# An antibody Fv against L-ectoine synthase

The site on bacterial L-ectoine synthase poses a problem of mixed chemistry. Its strands and loops set acidic side chains and arginines beside valine and leucine, so a binder must cover nonpolar patches while accommodating the charges around them.

Target sequence: MIVREVSEVEGTRSDASGDGWRSRRLLTRADGMGFTITDTTLRPGMEADLWYRNHLEACYCLEGEMQVEDLETGQVHRVGPGTLYALDRHDRHRVRVLAPTRLICVFAPALGGDETHDEHGGYPRAGP

Starting Fv: VH: EVQLQQSGAELVRPGALVKLSCKASGFDLSNYPLHWVKQRPEQGLELIGWIVPGFDFRIYDPKFQDKASITADTSSNTAYLQLSSLTSEDTAVYYCARLLTGSGSYWGQGTTLTVSS VL: DIKMTQSPSSMSASLGESVTITCKASRDISDSLSWYQQKPWKSPKTLIYYADNLADGVPSRFSGSGSGQDYSLTISSLESDDTATYYCLQLYRFPYTFGSGTKLELK

Here is the predicted structure of the unmutated complex.
């Protein structure tokens, strides 16, 4: 049984950040669950193009407001508290953050814990 | 098939107000950004702004923020560009478009606006 | 605002030649660049999206390349139908900005 408070990951390698985002990785590959759960915060005005080619991602919004644009179709989805979105086809998408936003995100397969986004807005493939 | 049909040419006086329309067919305008683009021979193509009608979301390039008002009527699947306090600098062709990063964009046929003293 | 520096502003070339048009962005735009062709009194038409993807119905003699800040459109085996003005557009960050255009004329 694993029990972990978010404060235990803060300031560690599992507390990653970039321009306008912070991801506290609460479960990582070393935990053996097969997926990662993050507590992710986003600042207003943050925009990013994202493409998780090596992972499926699902995000559940706890607080805030943002838009998720499907870059192939142009369709825009409003994401607020109680809304989940999932990139079930490794969808290229754009996020636009309108208010301070907090998400619970799930990645499968799991992350190592210290990843930051690559030049395509995704995370690296885990080693063989 | 996706189509964007724009209103006809306009000839207006300086200081007036004009409202251009763009009727969408083949998709529901509510869930998609619809963009407005200005074209002048010397200035090329300039994005004015865009709307997502179903969210009542609008964004403008700062240089058009006091010039342009973008609206939509989802029941008629039509977007509008309103231009105020017209000057000769507003003489241009105006396009509505669905600009896409990950595929081919869709463009209306353009509306010529002439502001003549 | 992201500035798109497009060159040349105009060019003349002969049938069957290859030409290259360039756009340089003032910052990395992560391949979020499209190329458009516009003929007189017509609306723009997408040639290339996401830097190097050919749009449906566009002849394979058009190709896109580049990454980061530096992007190119190449037209091989020029045909008379290629007389047009060509624009790049960055769709990375608002306000989305166009290159100033390249007017291509056949000799």
């Amino acid at each position: 049984m694993i029990v972990r408070e978010v404060s235990e990951v803060e300031g560690t390698r599992s507390d990653a950040s970039g321009d306008g985002w912070r991801s506290r990785r609460l479960l990582t590959r070393a935990d053996g669950m097969g997926f990662t759960i993050t507590d992710t915060t986003l600042r207003p005005g943050m925009e990013a193009d994202l493409w998780y080619r090596n992972h499926l991602e699902a995000c559940y919004c706890l607080e805030g407001e943002m838009q998720v644009e499907d870059l192939e179709t142009g369709q825009v989805h409003r994401v607020g508290p109680g809304t989940l979105y999932a990139l079930d086809r490794h969808d290229r998408h754009r996020v636009r953050v309108l208010a301070p936003t907090r998400l619970i995100c799930v990645f499968a397969p799991a992350l190592g814990g210290d990843e930051t986004h690559d030049e395509h807005g995704g995370y690296p493939r885990a080693g063989p | 098939e996706v189509q964007l049909q724009q209103s006809g040419a306009e000839l207006v006086r300086p200081g007036a107000l004009v409202k251009l329309s763009c009727k969408a067919s083949g998709f529901d305008l509510s869930n998609y950004p619809l963009h407005w683009v200005k074209q002048r021979p010397e200035q090329g193509l300039e994005l004015i702004g865009w709307i997502v009608p179903g969210f009542d979301f609008r964004i403008y390039d700062p240089k058009f923020q006091d010039k342009a008002s973008i609206t939509a009527d989802t029941s008629s699947n039509t977007a509008y560009l309103q231009l105020s306090s017209l000057t000769s600098e507003d003489t241009a062709v105006y396009y509505c478009a669905r600009l896409l990063t990950g595929s081919g964009s869709y463009w209306g046929q353009g509306t010529t606006l002439t502001v003549s003293s | 605002d992201i500035k798109m520096t497009q060159s040349p502003s105009s060019m003349s070339a002969s049938l069957g030649e290859s030409v290259t048009i360039t756009c340089k962005a003032s910052r990395d735009i992560s391949d979020s660049l499209s190329w458009y062709q516009q003929k007189p009194w017509k609306s723009p038409k997408t040639l290339i999206y996401y830097a190097d993807n050919l749009a449906d119905g566009v002849p394979s003699r058009f190709s896109g390349s580049g990454s980061g800040q530096d992007y190119s459109l190449t037209i091989s085996s020029l045909e008379s139908d290629d007389t047009a003005t060509y624009y790049c557009l960055q769709l990375y960050r608002f306000p989305y900005t166009f290159g100033s255009g390249t007017k291509l004329e056949l000799k």

Every structure and outcome here comes from computation, and no affinity has been measured. H: and L: mark the binder's heavy and light chains, and residues without a prefix belong to the target. Numbering is sequential along each chain and follows no antibody scheme. Each step modifies the parent, the best design so far.

## Around CDR-H1 and CDR-L3

Step 1. Is H:Y32→F/H:D56→P/L:S30→I expected to increase affinity for the target?

Prediction: No; a large decrease is expected, and the parent stays. In the parent, H:Y32 lies against T73, G74 and Q75, H:D56 has no steady partner, and L:S30 grazes E119. The variant cannot be placed on the target with confidence, so its contacts offer no explanation, and no single change can be blamed.

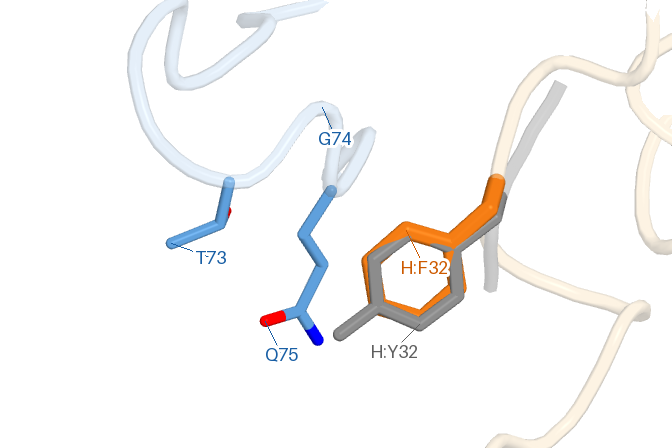
H:Y32→F is shown near T73, G74 and Q75, with the old side chain gray, the new one orange and target residues blue. The close-ups each come from a single predicted structure, whose polar contacts are dashed; a bond that most other predictions lack is treated as absent in the text.

Step 2. What happens to binding in the L:F94→D variant?

Prediction: It likely goes up, and this variant becomes the parent. The CDR-L3 phenylalanine only brushes E47. Aspartate forms a salt bridge with R96, though it also brings a like charge near E47. A small polar group probably suits this charged patch better than an underused ring.

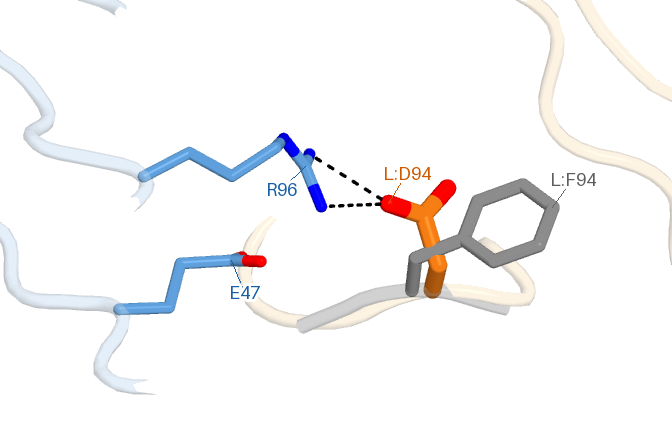
L:F94→D is shown with E47 and R96.

Step 3. Does L:Y96→L make this a weaker binder?

Prediction: Not weaker, just about equivalent, so the parent stays. The CDR-L3 tyrosine hydrogen-bonds to R94, whereas leucine finds no steady partner. The bond from L:S32 to D49 also disappears. Both bonds seem dispensable, perhaps because water can replace them.

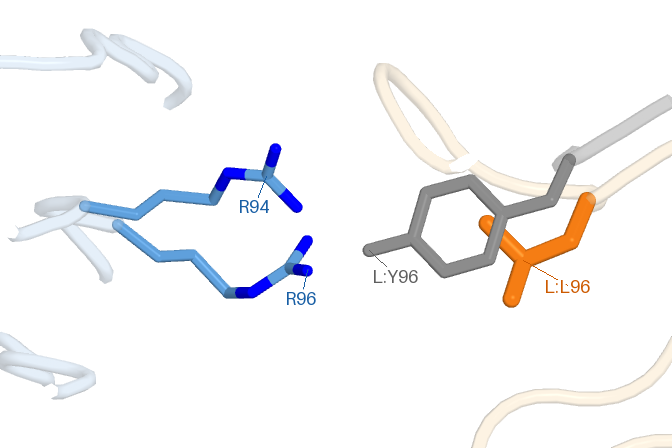
L:Y96→L is shown with R94 and R96.

## The heavy-chain loops and the stretch from L71 to R78

Step 4. Is H:V52→N expected to raise affinity?

Prediction: No; a decrease is expected, and the change is dropped. This CDR-H2 valine packs against V76, which asparagine scarcely reaches, and H:W50 also loses its packing on R96. A polar amide is probably a poor cover for a nonpolar side chain.

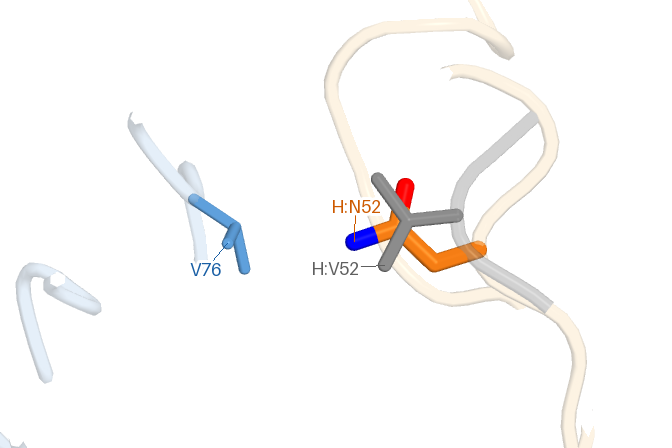
H:V52→N is shown with V76.

Step 5. How does binding respond to H:R98→Q?

Prediction: It likely stays put, and so does the parent. The CDR-H3 arginine hydrogen-bonds to the backbone of T73, while the shorter glutamine makes only glancing contact. H:P33 also slips off V76. Apparently the interface can spare these interactions.

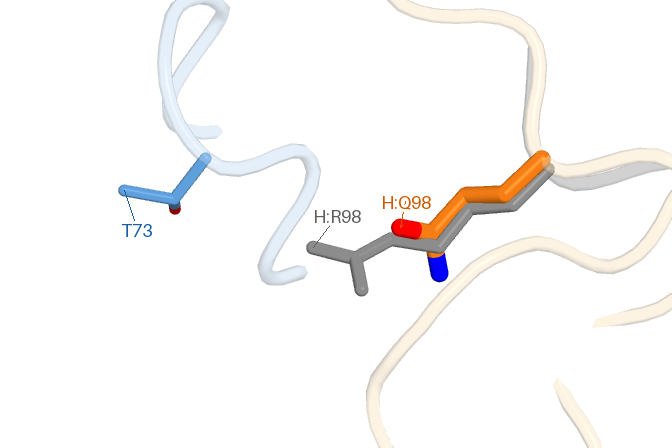
H:R98→Q is shown with T73.

Step 6. Might H:L100→I weaken the binder?

Prediction: Not weaker; stronger, in fact, and the change is carried forward. Leucine in this CDR-H3 position skims T73 and G74, whereas isoleucine packs against T73. The gain comes despite losing the L:S32 bond to D49. Since the two residues are isomers, branching closer to the backbone probably gives a better fit.

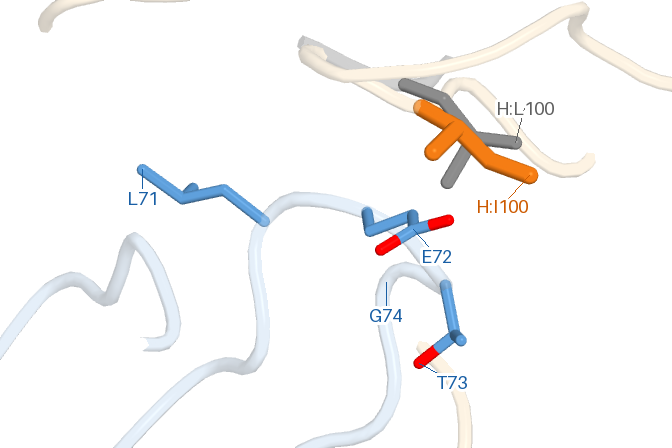
H:L100→I is shown with L71, E72, T73 and G74.

Step 7. Should H:G102→H increase affinity?

Prediction: No; a decrease is expected, so the parent is kept. Histidine retains this CDR-H3 glycine's backbone bond to L71, packs against L71, E72 and R92, and hydrogen-bonds to R92. L:Y96 also gains a bond to R96. However, packing is lost between H:T101 and L71, L:Y50 and R92, and L:Y92 and D49. The polar ring may win its contacts at too high a cost elsewhere.

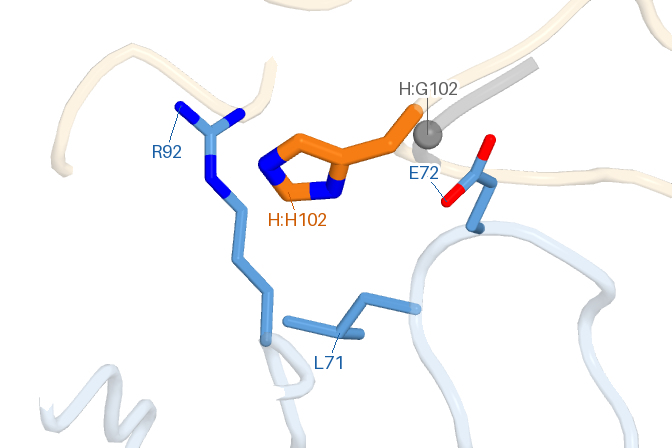
H:G102→H is shown with L71, E72 and R92.

Step 8. What happens to binding with H:Y32→F alone?

Prediction: It likely holds steady, and the parent stays. Both rings rest on T73, G74 and Q75, so the hydroxyl at this CDR-H1 position appears unnecessary. This suggests that the loss in step 1 involves the other changes or their combination.

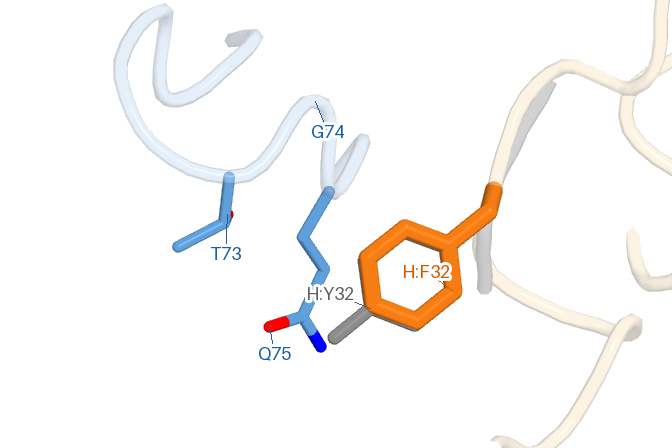
H:Y32→F is shown with T73, G74 and Q75.

Step 9. Does H:F55→L make the binder weaker?

Prediction: No, roughly equivalent, and the change is not kept. Leucine preserves this CDR-H2 phenylalanine's packing on V76 and R78, reaches Q67, and bonds to R78 through its own backbone. Elsewhere, R96 trades its salt bridge with L:D94 for a hydrogen bond with L:Y96. Nonpolar bulk seems sufficient here, aromatic or not.

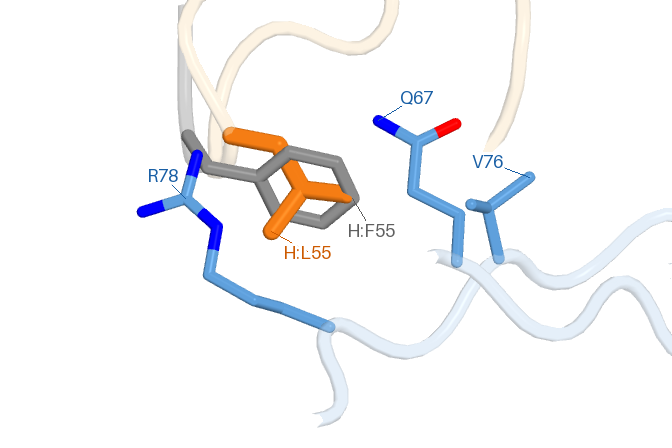
H:F55→L is shown with Q67, V76 and R78.

## The light chain and the charged strands

Step 10. Is L:D94→N expected to increase affinity?

Prediction: No; essentially no change is expected, and aspartate stays. Asparagine touches E47 and R96 only lightly, giving up both the salt bridge and the nearby like charge. These effects may cancel, so the gain in step 2 need not depend on a negative charge.

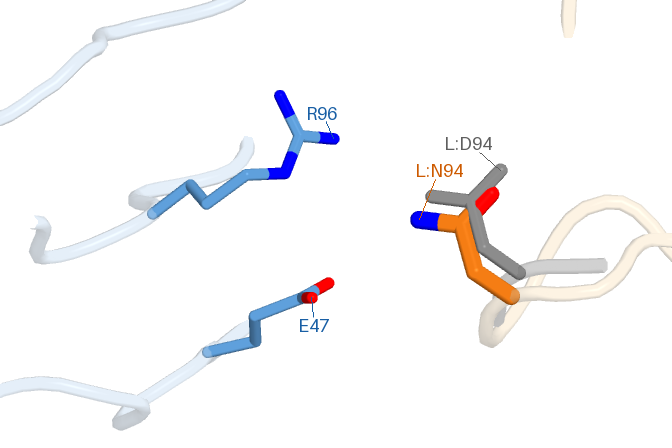
L:D94→N is shown with E47 and R96.

Step 11. Where does binding go with L:S32→T?

Prediction: It likely stays put, leaving the parent in place. Serine and threonine both just graze D49 and R94 from CDR-L1. The extra methyl finds little to do, and the loss of L:Y92 packing on D49 has no evident cost.

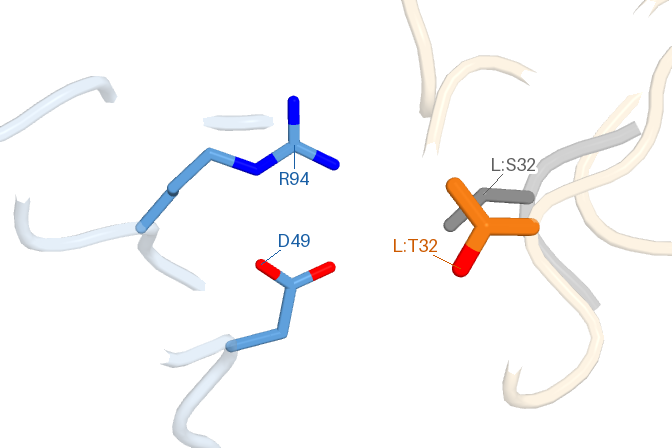
L:S32→T is shown with D49 and R94.

## Around V76 and L71

Step 12. Would H:V52→P/H:F57→L/L:Y92→H give a weaker binder?

Prediction: Yes, a weaker binder, and the parent stays. In CDR-H2, proline meets Q67 in place of V76, and leucine meets L98 in place of Q67 and R96. In CDR-L3, histidine gives up the tyrosine's packing on D49 and backbone bond to R94, keeping only faint contacts. H:F55 also leaves V76. New contacts from H:P53 to V76, H:I100 to G74 and L:Y96 to R96 apparently fail to compensate. The three changes cannot be judged separately.

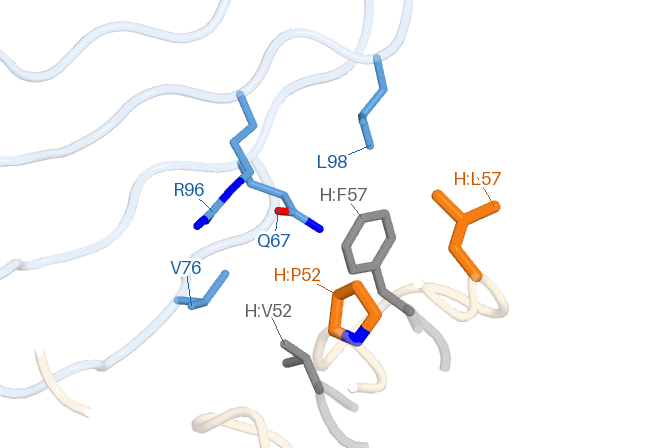
H:F57→L and H:V52→P are shown with Q67, V76, R96 and L98.

Step 13. Is H:F55→R expected to strengthen binding?

Prediction: No; a large decrease is expected, and the change is discarded. Arginine hydrogen-bonds to the V76 backbone but loses the packing on V76 and R78, while H:F57 leaves Q67. Since leucine is tolerated, the likely trouble is losing nonpolar cover and placing a positive charge near R78.

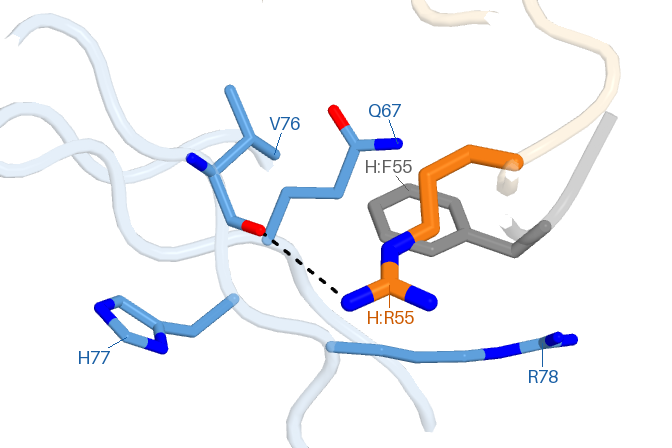
H:F55→R is shown with Q67, V76, H77 and R78.

Step 14. What happens to binding in the H:P33→Q/H:T101→V/H:G102→L variant?

Prediction: It likely goes up, and all three changes are kept. In CDR-H1, glutamine retains proline's packing on V76 and bonds to E69. It also makes a backbone bond with G74, plausibly through the amide hydrogen that proline lacks. In CDR-H3, valine packs on L71 as threonine does. Leucine keeps glycine's backbone bond to L71 and adds packing on L71, E72 and R92.

H:I100 now reaches E72, while H:S103 loses its bond to that residue's backbone and L:Y92 leaves D49. No change earns individual credit, but the contrast with step 7 suggests that H:102 has room for a side chain in a suitable setting.

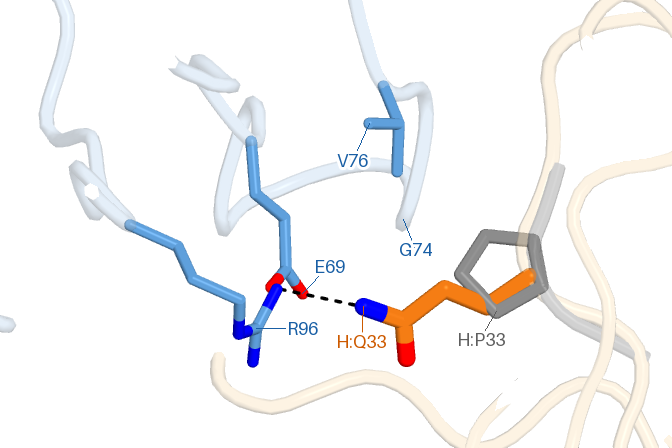
H:P33→Q is shown with E69, G74, V76 and R96.

## The whole interface

The best design carries H:P33→Q/H:L100→I/H:T101→V/H:G102→L/L:F94→D. It is predicted to bind far better than the start, with a confidently modelled interface.

Final Fv: VH: EVQLQQSGAELVRPGALVKLSCKASGFDLSNYQLHWVKQRPEQGLELIGWIVPGFDFRIYDPKFQDKASITADTSSNTAYLQLSSLTSEDTAVYYCARLIVLSGSYWGQGTTLTVSS VL: DIKMTQSPSSMSASLGESVTITCKASRDISDSLSWYQQKPWKSPKTLIYYADNLADGVPSRFSGSGSGQDYSLTISSLESDDTATYYCLQLYRDPYTFGSGTKLELK

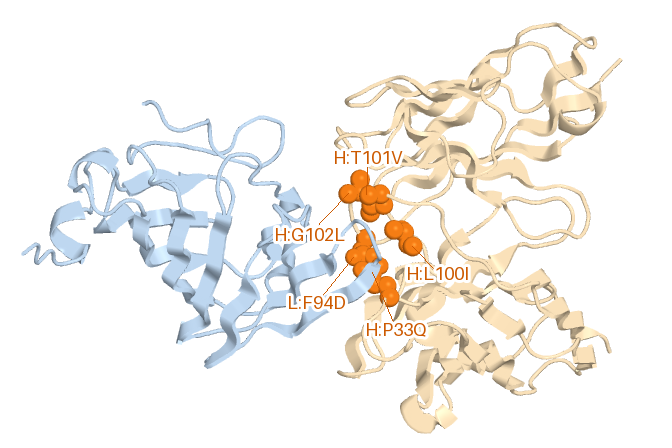
The final complex shows the target in pale blue, the binder in pale orange and the changed side chains as orange spheres.

The predictions favor nonpolar cover around V76, with valine at H:52 and phenylalanine or leucine at H:55. Either tyrosine or phenylalanine serves at H:32, and H:W50 and H:F57 pack against R96. Along L71 to T73, they favor isoleucine at H:100, and valine at H:101 with leucine at H:102 when joined by glutamine at H:33. Backbone bonds from H:31, H:33 and H:102 tie these loops to the target.

Between E47 and R96, they favor a small polar residue at L:94, either aspartate or asparagine, while the side-chain bonds of H:R98 and L:Y96 each appear optional. They disfavor arginine at H:55, asparagine at H:52, histidine alone at H:102, and the combinations in steps 1 and 12.